Client: My target is an ABM domain-containing protein from Bacillus: MFIVTKLIHIKYEYENELLYGLKQYYPSPGTNGCINIEFSHVHRTNDKAEYMIRLLWKTQQDYHTWLSQREGHVTLKHKIQGYILSSKSNATYVH

The starting design is an 82-residue minibinder: GKNDSPAEVVELLEKLQDAGGDIKKVIRVARELVNNSAMNKSDLEFLILIMKQHMKRYGFKGKDKKEAEKIVEKAKKRLKAQ

Predicted structure:
């Protein structure tokens, strides 16, 4: 199992639009080797919200294959990025 | 653990995919990736795949093509040294 974890800080006024766009951008669980996608609210202040996104993949190759196919969705990704104040990502391989 | 990809590698791989037809950005990000010692075997295989796809799709030519090919060859060399 391969887990990609993203920690994002988002503009509070666009929280709903961003979360909706992220759910459209990422694959549906059970497709493309994606086991599940978890959105967890971590923290909120007056002007920003912090979310953790965990992408669970059967293999790292499944993640790479999906990522290589995302070129046609670059416009959606760029729109979503306009709402993101900062992000950090990492990846962990779990047997 | 040992199979972890650090934040900078994951972020750069996604920046590479997101660069699309921005040939100069593709080359800059790919160069940073191929020189990053934290790239694992799977990351290197992905870099080779994406670079070849970008060169074909966006028609890299001249100096840009030569620079992209050098990056791919360096990635292949690193992959064999694994």
């Amino acid at each position: 199992m391969f887990i990609v974890t993203k920690l994002i800080h988002i503009k509070y006024e666009y929280e709903n639009e961003l979360l909706y766009g992220l759910k459209q951008y990422y694959p549906s669980p059970g497709t493309n080797g994606c086991i599940n996608i978890e959105f967890s609210h971590v923290h909120r202040t007056n002007d920003k919200a912090e979310y953790m996104i965990r992408l669970l993949w059967k293999t790292q190759q499944d993640y790479h294959t999906w990522l290589s196919q995302r070129e046609g969705h670059v416009t959606l990704k760029h729109k979503i990025q306009g709402y993101i104040l900062s992000s950090k990502s990492n990846a962990t391989y779990v047997h | 653990g040992k199979n972890d990809s650090p934040a900078e590698v994951v972020e750069l791989l996604e920046k590479l995919q997101d660069a699309g037809g921005d040939i100069k950005k593709v080359i800059r990000v790919a160069r940073e990736l191929v020189n990053n010692s934290a790239m694992n075997k799977s990351d290197l295989e992905f870099l080779i795949l994406i670079m070849k796809q970008h060169m074909k799709r966006y028609g890299f030519k001249g100096k840009d093509k030569k620079e992209a090919e050098k990056i791919v060859e360096k990635a292949k060399k690193r992959l064999k040294a694994q």

How does it sit?

Consultant: Every structure and binding outcome here is computed, with nothing measured. In binder helix 1, Val10 and Glu11 lie along target strand residues Ser89 to Ala91, while Glu14 and Asp18 pair with target Lys6 and Lys77. In binder helix 3, Phe46 rests against target helix residues His64, Leu67 and Ser68, while Arg57 and Tyr58 reach the target's loop residue Glu71.

Client: What do the binder substitutions Glu14→Asp and Asp18→Leu do?

Consultant: Together they are predicted to be beneficial. The shorter Asp14 keeps the salt bridge to target Lys6 but lets go of Tyr63 and Leu67. Leu18 gives up a salt bridge and lies against target Lys77, His78 and Gln81. Binder Glu11, Gln17 and Asn40 also gain hydrogen bonds. Neither substitution can be credited alone, and both enter the incumbent, the best design so far, on which each candidate is built and judged.

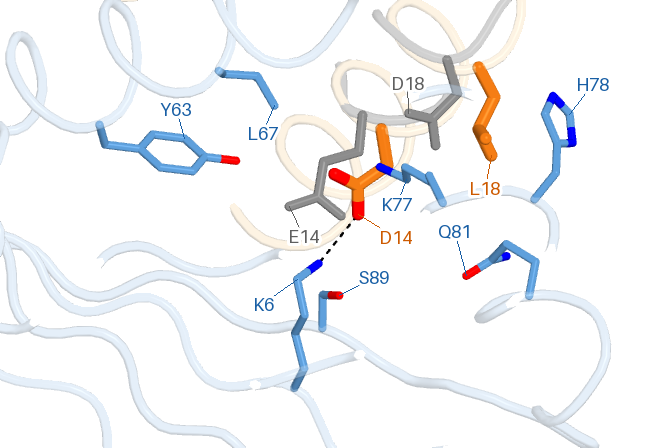
Glu14→Asp and Asp18→Leu near target Lys6, Lys77, His78 and Gln81, with old side chains gray, new ones orange and target residues blue. Here and below, any dashes link polar atoms that lie close in one sampled model; only those that persist from model to model count as bonds in the text.

Client: And Leu13→Phe with Asp14→Leu?

Consultant: That pair is predicted to be strongly deleterious, with no reliable bound arrangement. Leucine cannot keep the salt bridge to target Lys6, and phenylalanine may crowd the spot where binder Leu13 meets target Leu67.

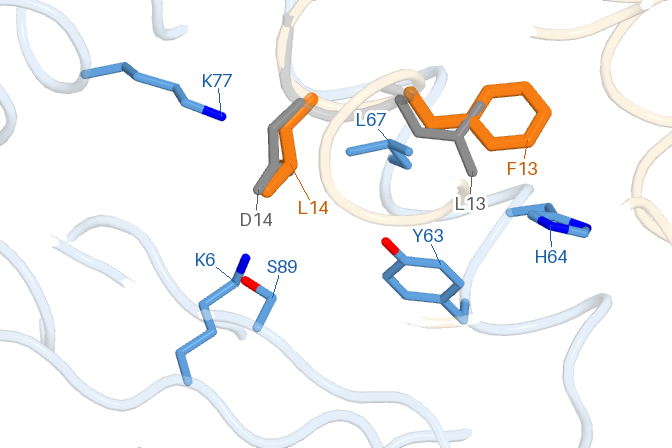
Asp14→Leu and Leu13→Phe overlaid on the earlier pose, near target Lys6 and Leu67.

Client: What about Glu8→Ser and Leu18→Asp?

Consultant: The prediction is strongly deleterious, and the binder's placement becomes uncertain. Its loop residue Glu8 has no lasting target contact, so losing leucine's fit against target Lys77, His78 and Gln81 is a plausible cause in this background.

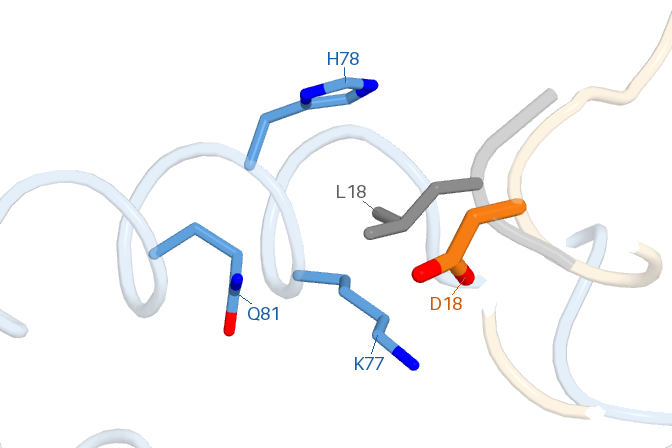
Leu18→Asp overlaid on the earlier pose, beside target Lys77, His78 and Gln81.

Client: How do Asp14→Glu and Phe46→Thr fare?

Consultant: They are predicted to be highly deleterious, leaving no dependable complex to inspect. Glutamate keeps the charge that suits target Lys6 but changes its reach, while threonine removes the ring covering target His64, Leu67 and Ser68. Either could contribute.

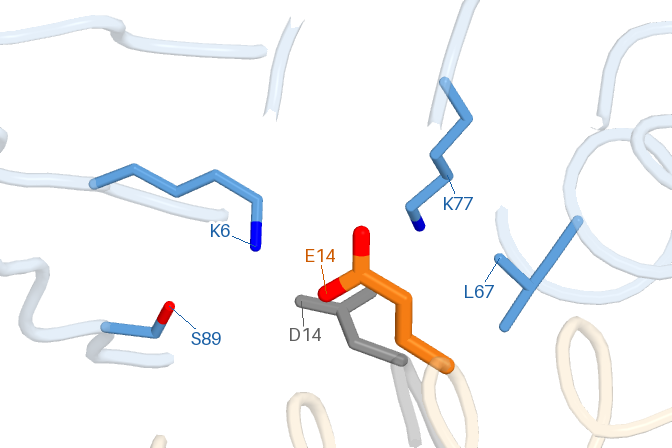
Asp14→Glu overlaid on the earlier pose, near target Lys6 and Lys77.

Client: Suppose Leu18→Asp accompanies Phe46→Thr.

Consultant: On this incumbent, a large deleterious effect is predicted, and the binder finds no clear seat. Both of its contact helices lose a hydrophobic side chain, which may leave too little to hold them against the target.

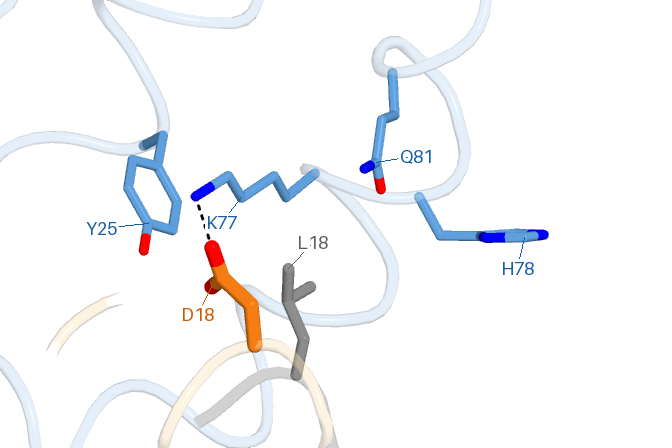
Leu18→Asp with target Tyr25, Lys77, His78 and Gln81.

Client: And Glu8→Ser with Phe46→Thr?

Consultant: This candidate is also predicted to be strongly deleterious, without a trustworthy pose. Of the replaced binder residues, only Phe46 steadily touches the target, so suspicion falls on the missing ring.

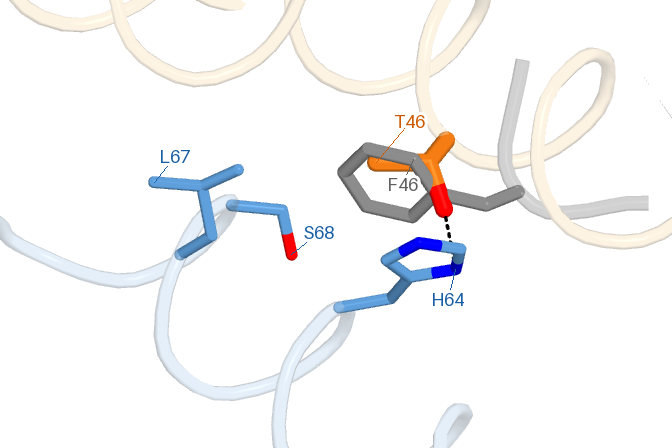
Phe46→Thr beside target His64, Leu67 and Ser68.

Client: What if Phe46→Thr comes with His54→Lys?

Consultant: The predicted effect is severely deleterious. Binder His54, further along helix 3, has no stable target partner, and lysine there apparently cannot offset the loss of Phe46. The placement is too uncertain to assign new contacts.

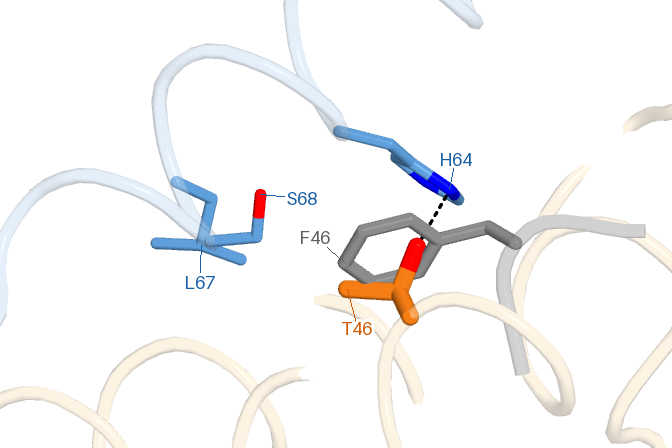
Phe46→Thr with target His64, Leu67 and Ser68.

Client: How about Phe46→Thr plus Arg57→Tyr?

Consultant: Strongly deleterious, the predictions say, with no settled binding mode. Besides losing the ring at 46, the binder gives up its salt bridge to target Glu71, which uncharged tyrosine cannot reproduce.

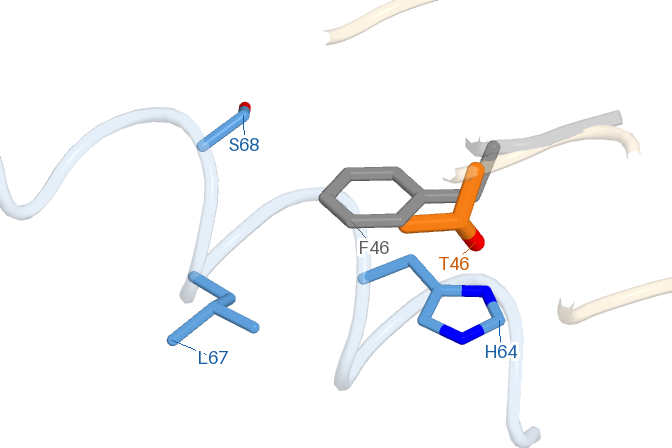
Phe46→Thr overlaid on the earlier pose, facing target His64, Leu67 and Ser68.

Client: And Ser42→Phe alongside Phe46→Thr?

Consultant: This too is predicted to be highly deleterious, and no convincing complex emerges. Binder Ser42 touches target Gln60 and hydrogen-bonds to target His64. Moving the aromatic ring one helical turn earlier may put too much bulk in that polar spot.

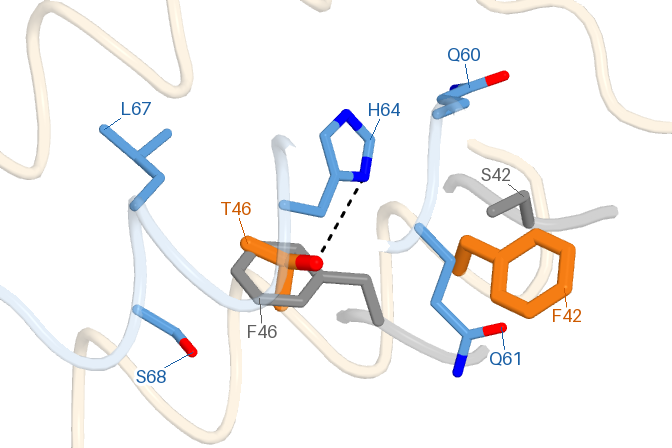
Phe46→Thr and Ser42→Phe near target Gln60, His64 and Leu67.

Client: What follows from Leu13→Glu and Phe46→Asn?

Consultant: A strongly deleterious result is predicted, with the pose unresolved. Both original side chains touch target Leu67, and polar replacements probably cover that hydrophobic surface poorly.

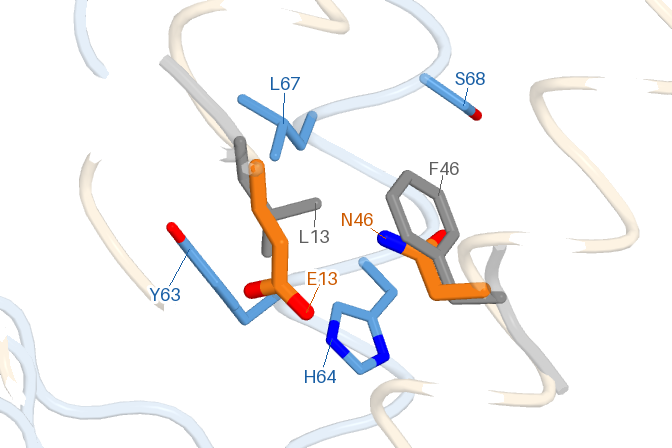
Phe46→Asn and Leu13→Glu overlaid on the earlier pose, around target His64 and Leu67.

Client: What about Glu8→Ser with His54→Lys?

Consultant: This candidate is predicted to be beneficial and becomes the incumbent. Lys54 reaches target Glu71 and forms a salt bridge that histidine does not. Ser8, like the glutamate it replaces, has no steady partner, and binder Glu11 loses a hydrogen bond to target Ser89. The new charge pair is the likeliest explanation, though its effect is not isolated.

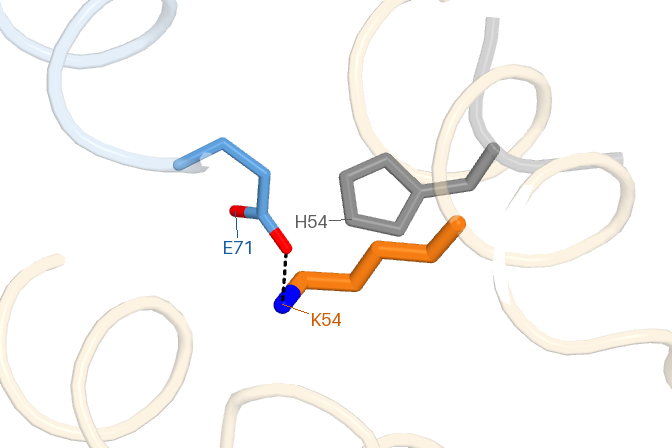
His54→Lys beside target Glu71.

Client: How do Glu11→Val and Arg57→Leu compare with that?

Consultant: They are predicted to be strongly deleterious, with no secure placement. Valine's side chain cannot replace the hydrogen bond from binder Glu11 to the backbone of target Ser89. Binder Arg57 only grazes target Glu71 and Gly72 in the incumbent, so the strand contact may be the greater loss.

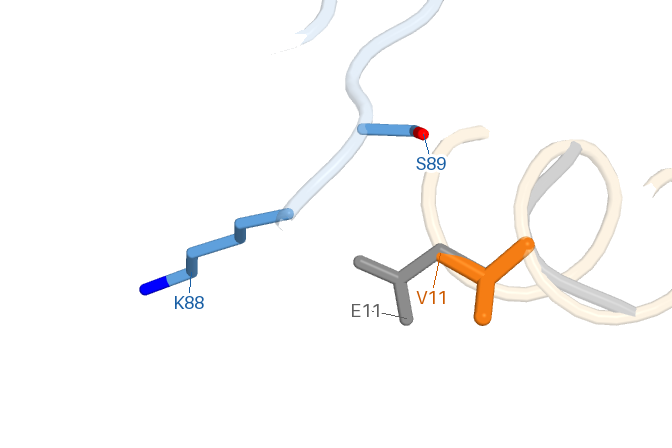
Glu11→Val overlaid on the earlier pose, by target Lys88 and Ser89.

Client: And Leu18→Asp with Phe46→Thr, on this incumbent?

Consultant: Here the pair is predicted to be beneficial, and both are carried forward. Asp18 keeps leucine's target partners while adding a salt bridge to Lys77 and a hydrogen bond to Gln81. Thr46 gives up target Leu67 and Ser68 but hydrogen-bonds to His64. Binder Ser8 now bonds to the backbone of target Ser89, and binder Val10 gains target Val4 and Tyr63.

The same pair is predicted to be strongly deleterious without Ser8 and Lys54. Perhaps those residues steady a pose in which the polar contacts can form, although neither rescues Thr46 alone.

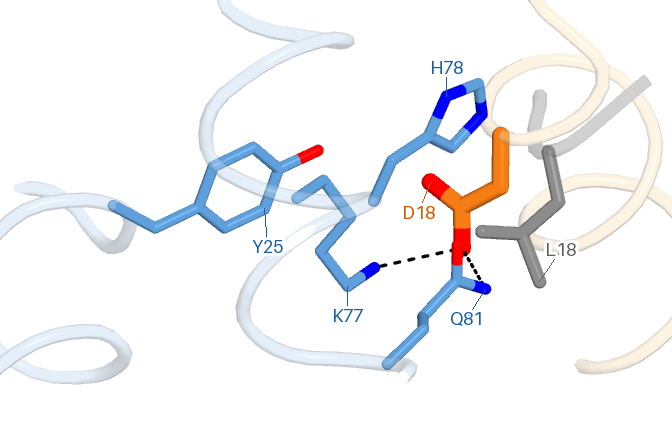
Leu18→Asp among target Tyr25, Lys77, His78 and Gln81.

Client: What do Ser8→His and Thr46→Leu do?

Consultant: Their predicted effect is strongly deleterious. His8 loses the hydrogen bond to target Ser89, and Leu46 touches target His64 and Ser68 without threonine's hydrogen bond. The binder shifts, taking its Val10 away from target Val4, Ser89 and Asn90. New contacts elsewhere apparently do not compensate.

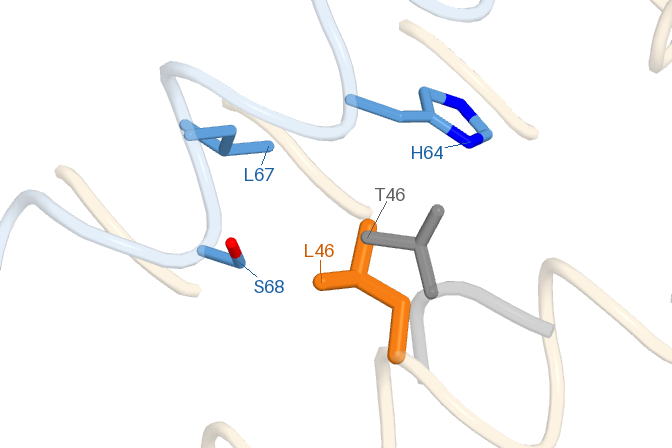
Thr46→Leu beside target His64, Leu67 and Ser68.

Client: And Lys2→Arg with Asp14→Thr?

Consultant: That is predicted to be highly deleterious, with no credible docking. Binder Lys2 sits in a loop without a steady partner, whereas Asp14 now bridges target Lys6 and Lys77. Removing that negative charge probably does the damage.

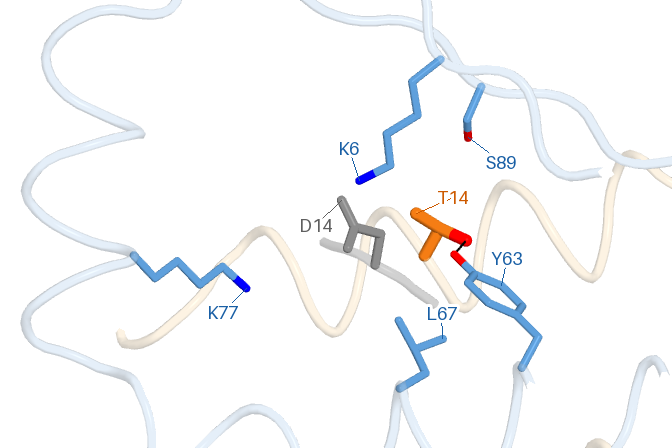
Asp14→Thr near target Lys6, Tyr63 and Lys77.

Client: What about Val10→His and Gln53→Tyr?

Consultant: A large deleterious change is predicted, and the bound position is unclear. Binder Val10 nestles among target Val4, Tyr63 and Ser89 to Ala91, where a larger, polar histidine may not fit. Binder Gln53 only brushes target Ser68, though tyrosine's bulk could also matter.

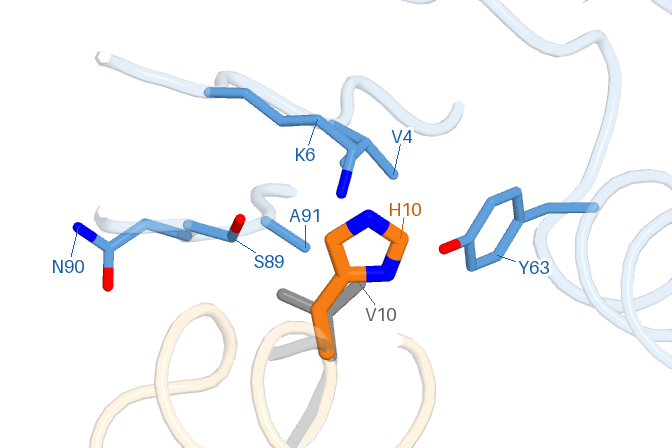
Val10→His overlaid on the earlier pose, among target Val4, Tyr63, Ser89 and Ala91.

Client: Which design comes out best?

Consultant: The incumbent with Glu8→Ser, Glu14→Asp, Phe46→Thr and His54→Lys, and with Asp18 as at the start. It is predicted to be far better than the starting design, with a confidently modelled interface: GKNDSPASVVELLDKLQDAGGDIKKVIRVARELVNNSAMNKSDLETLILIMKQKMKRYGFKGKDKKEAEKIVEKAKKRLKAQ

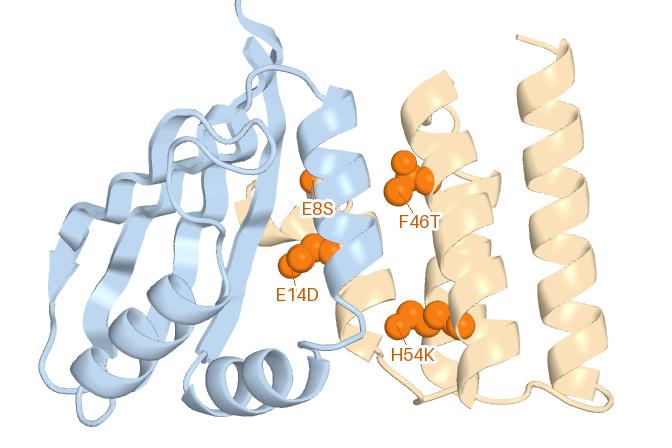
The final complex, with the target pale blue, the binder pale orange and side chains that differ from the start as orange spheres.

Client: So what does this target want from a binder?

Consultant: Along the target's strands, the predictions favor a compact hydrophobic residue at binder position 10, with Ser8 and Glu11 hydrogen-bonding to the backbone of target Ser89. They favor short acids at binder positions 14 and 18 for the target's Lys6 and Lys77 patch, with leucine retained at 13. On binder helix 3, they favor small polar residues at 42, 43 and 46 facing target Gln60 and His64, and lysine at 54 facing target Glu71.

They disfavor candidates that remove the acid at binder position 11 or 14, or add bulk at 10, 13 or 42, though all this evidence comes from paired substitutions. Positions 18 and 46 depend on context: aspartate and threonine are favored together when Ser8 and Lys54 are both present, and otherwise leucine and phenylalanine are the safer predicted choices.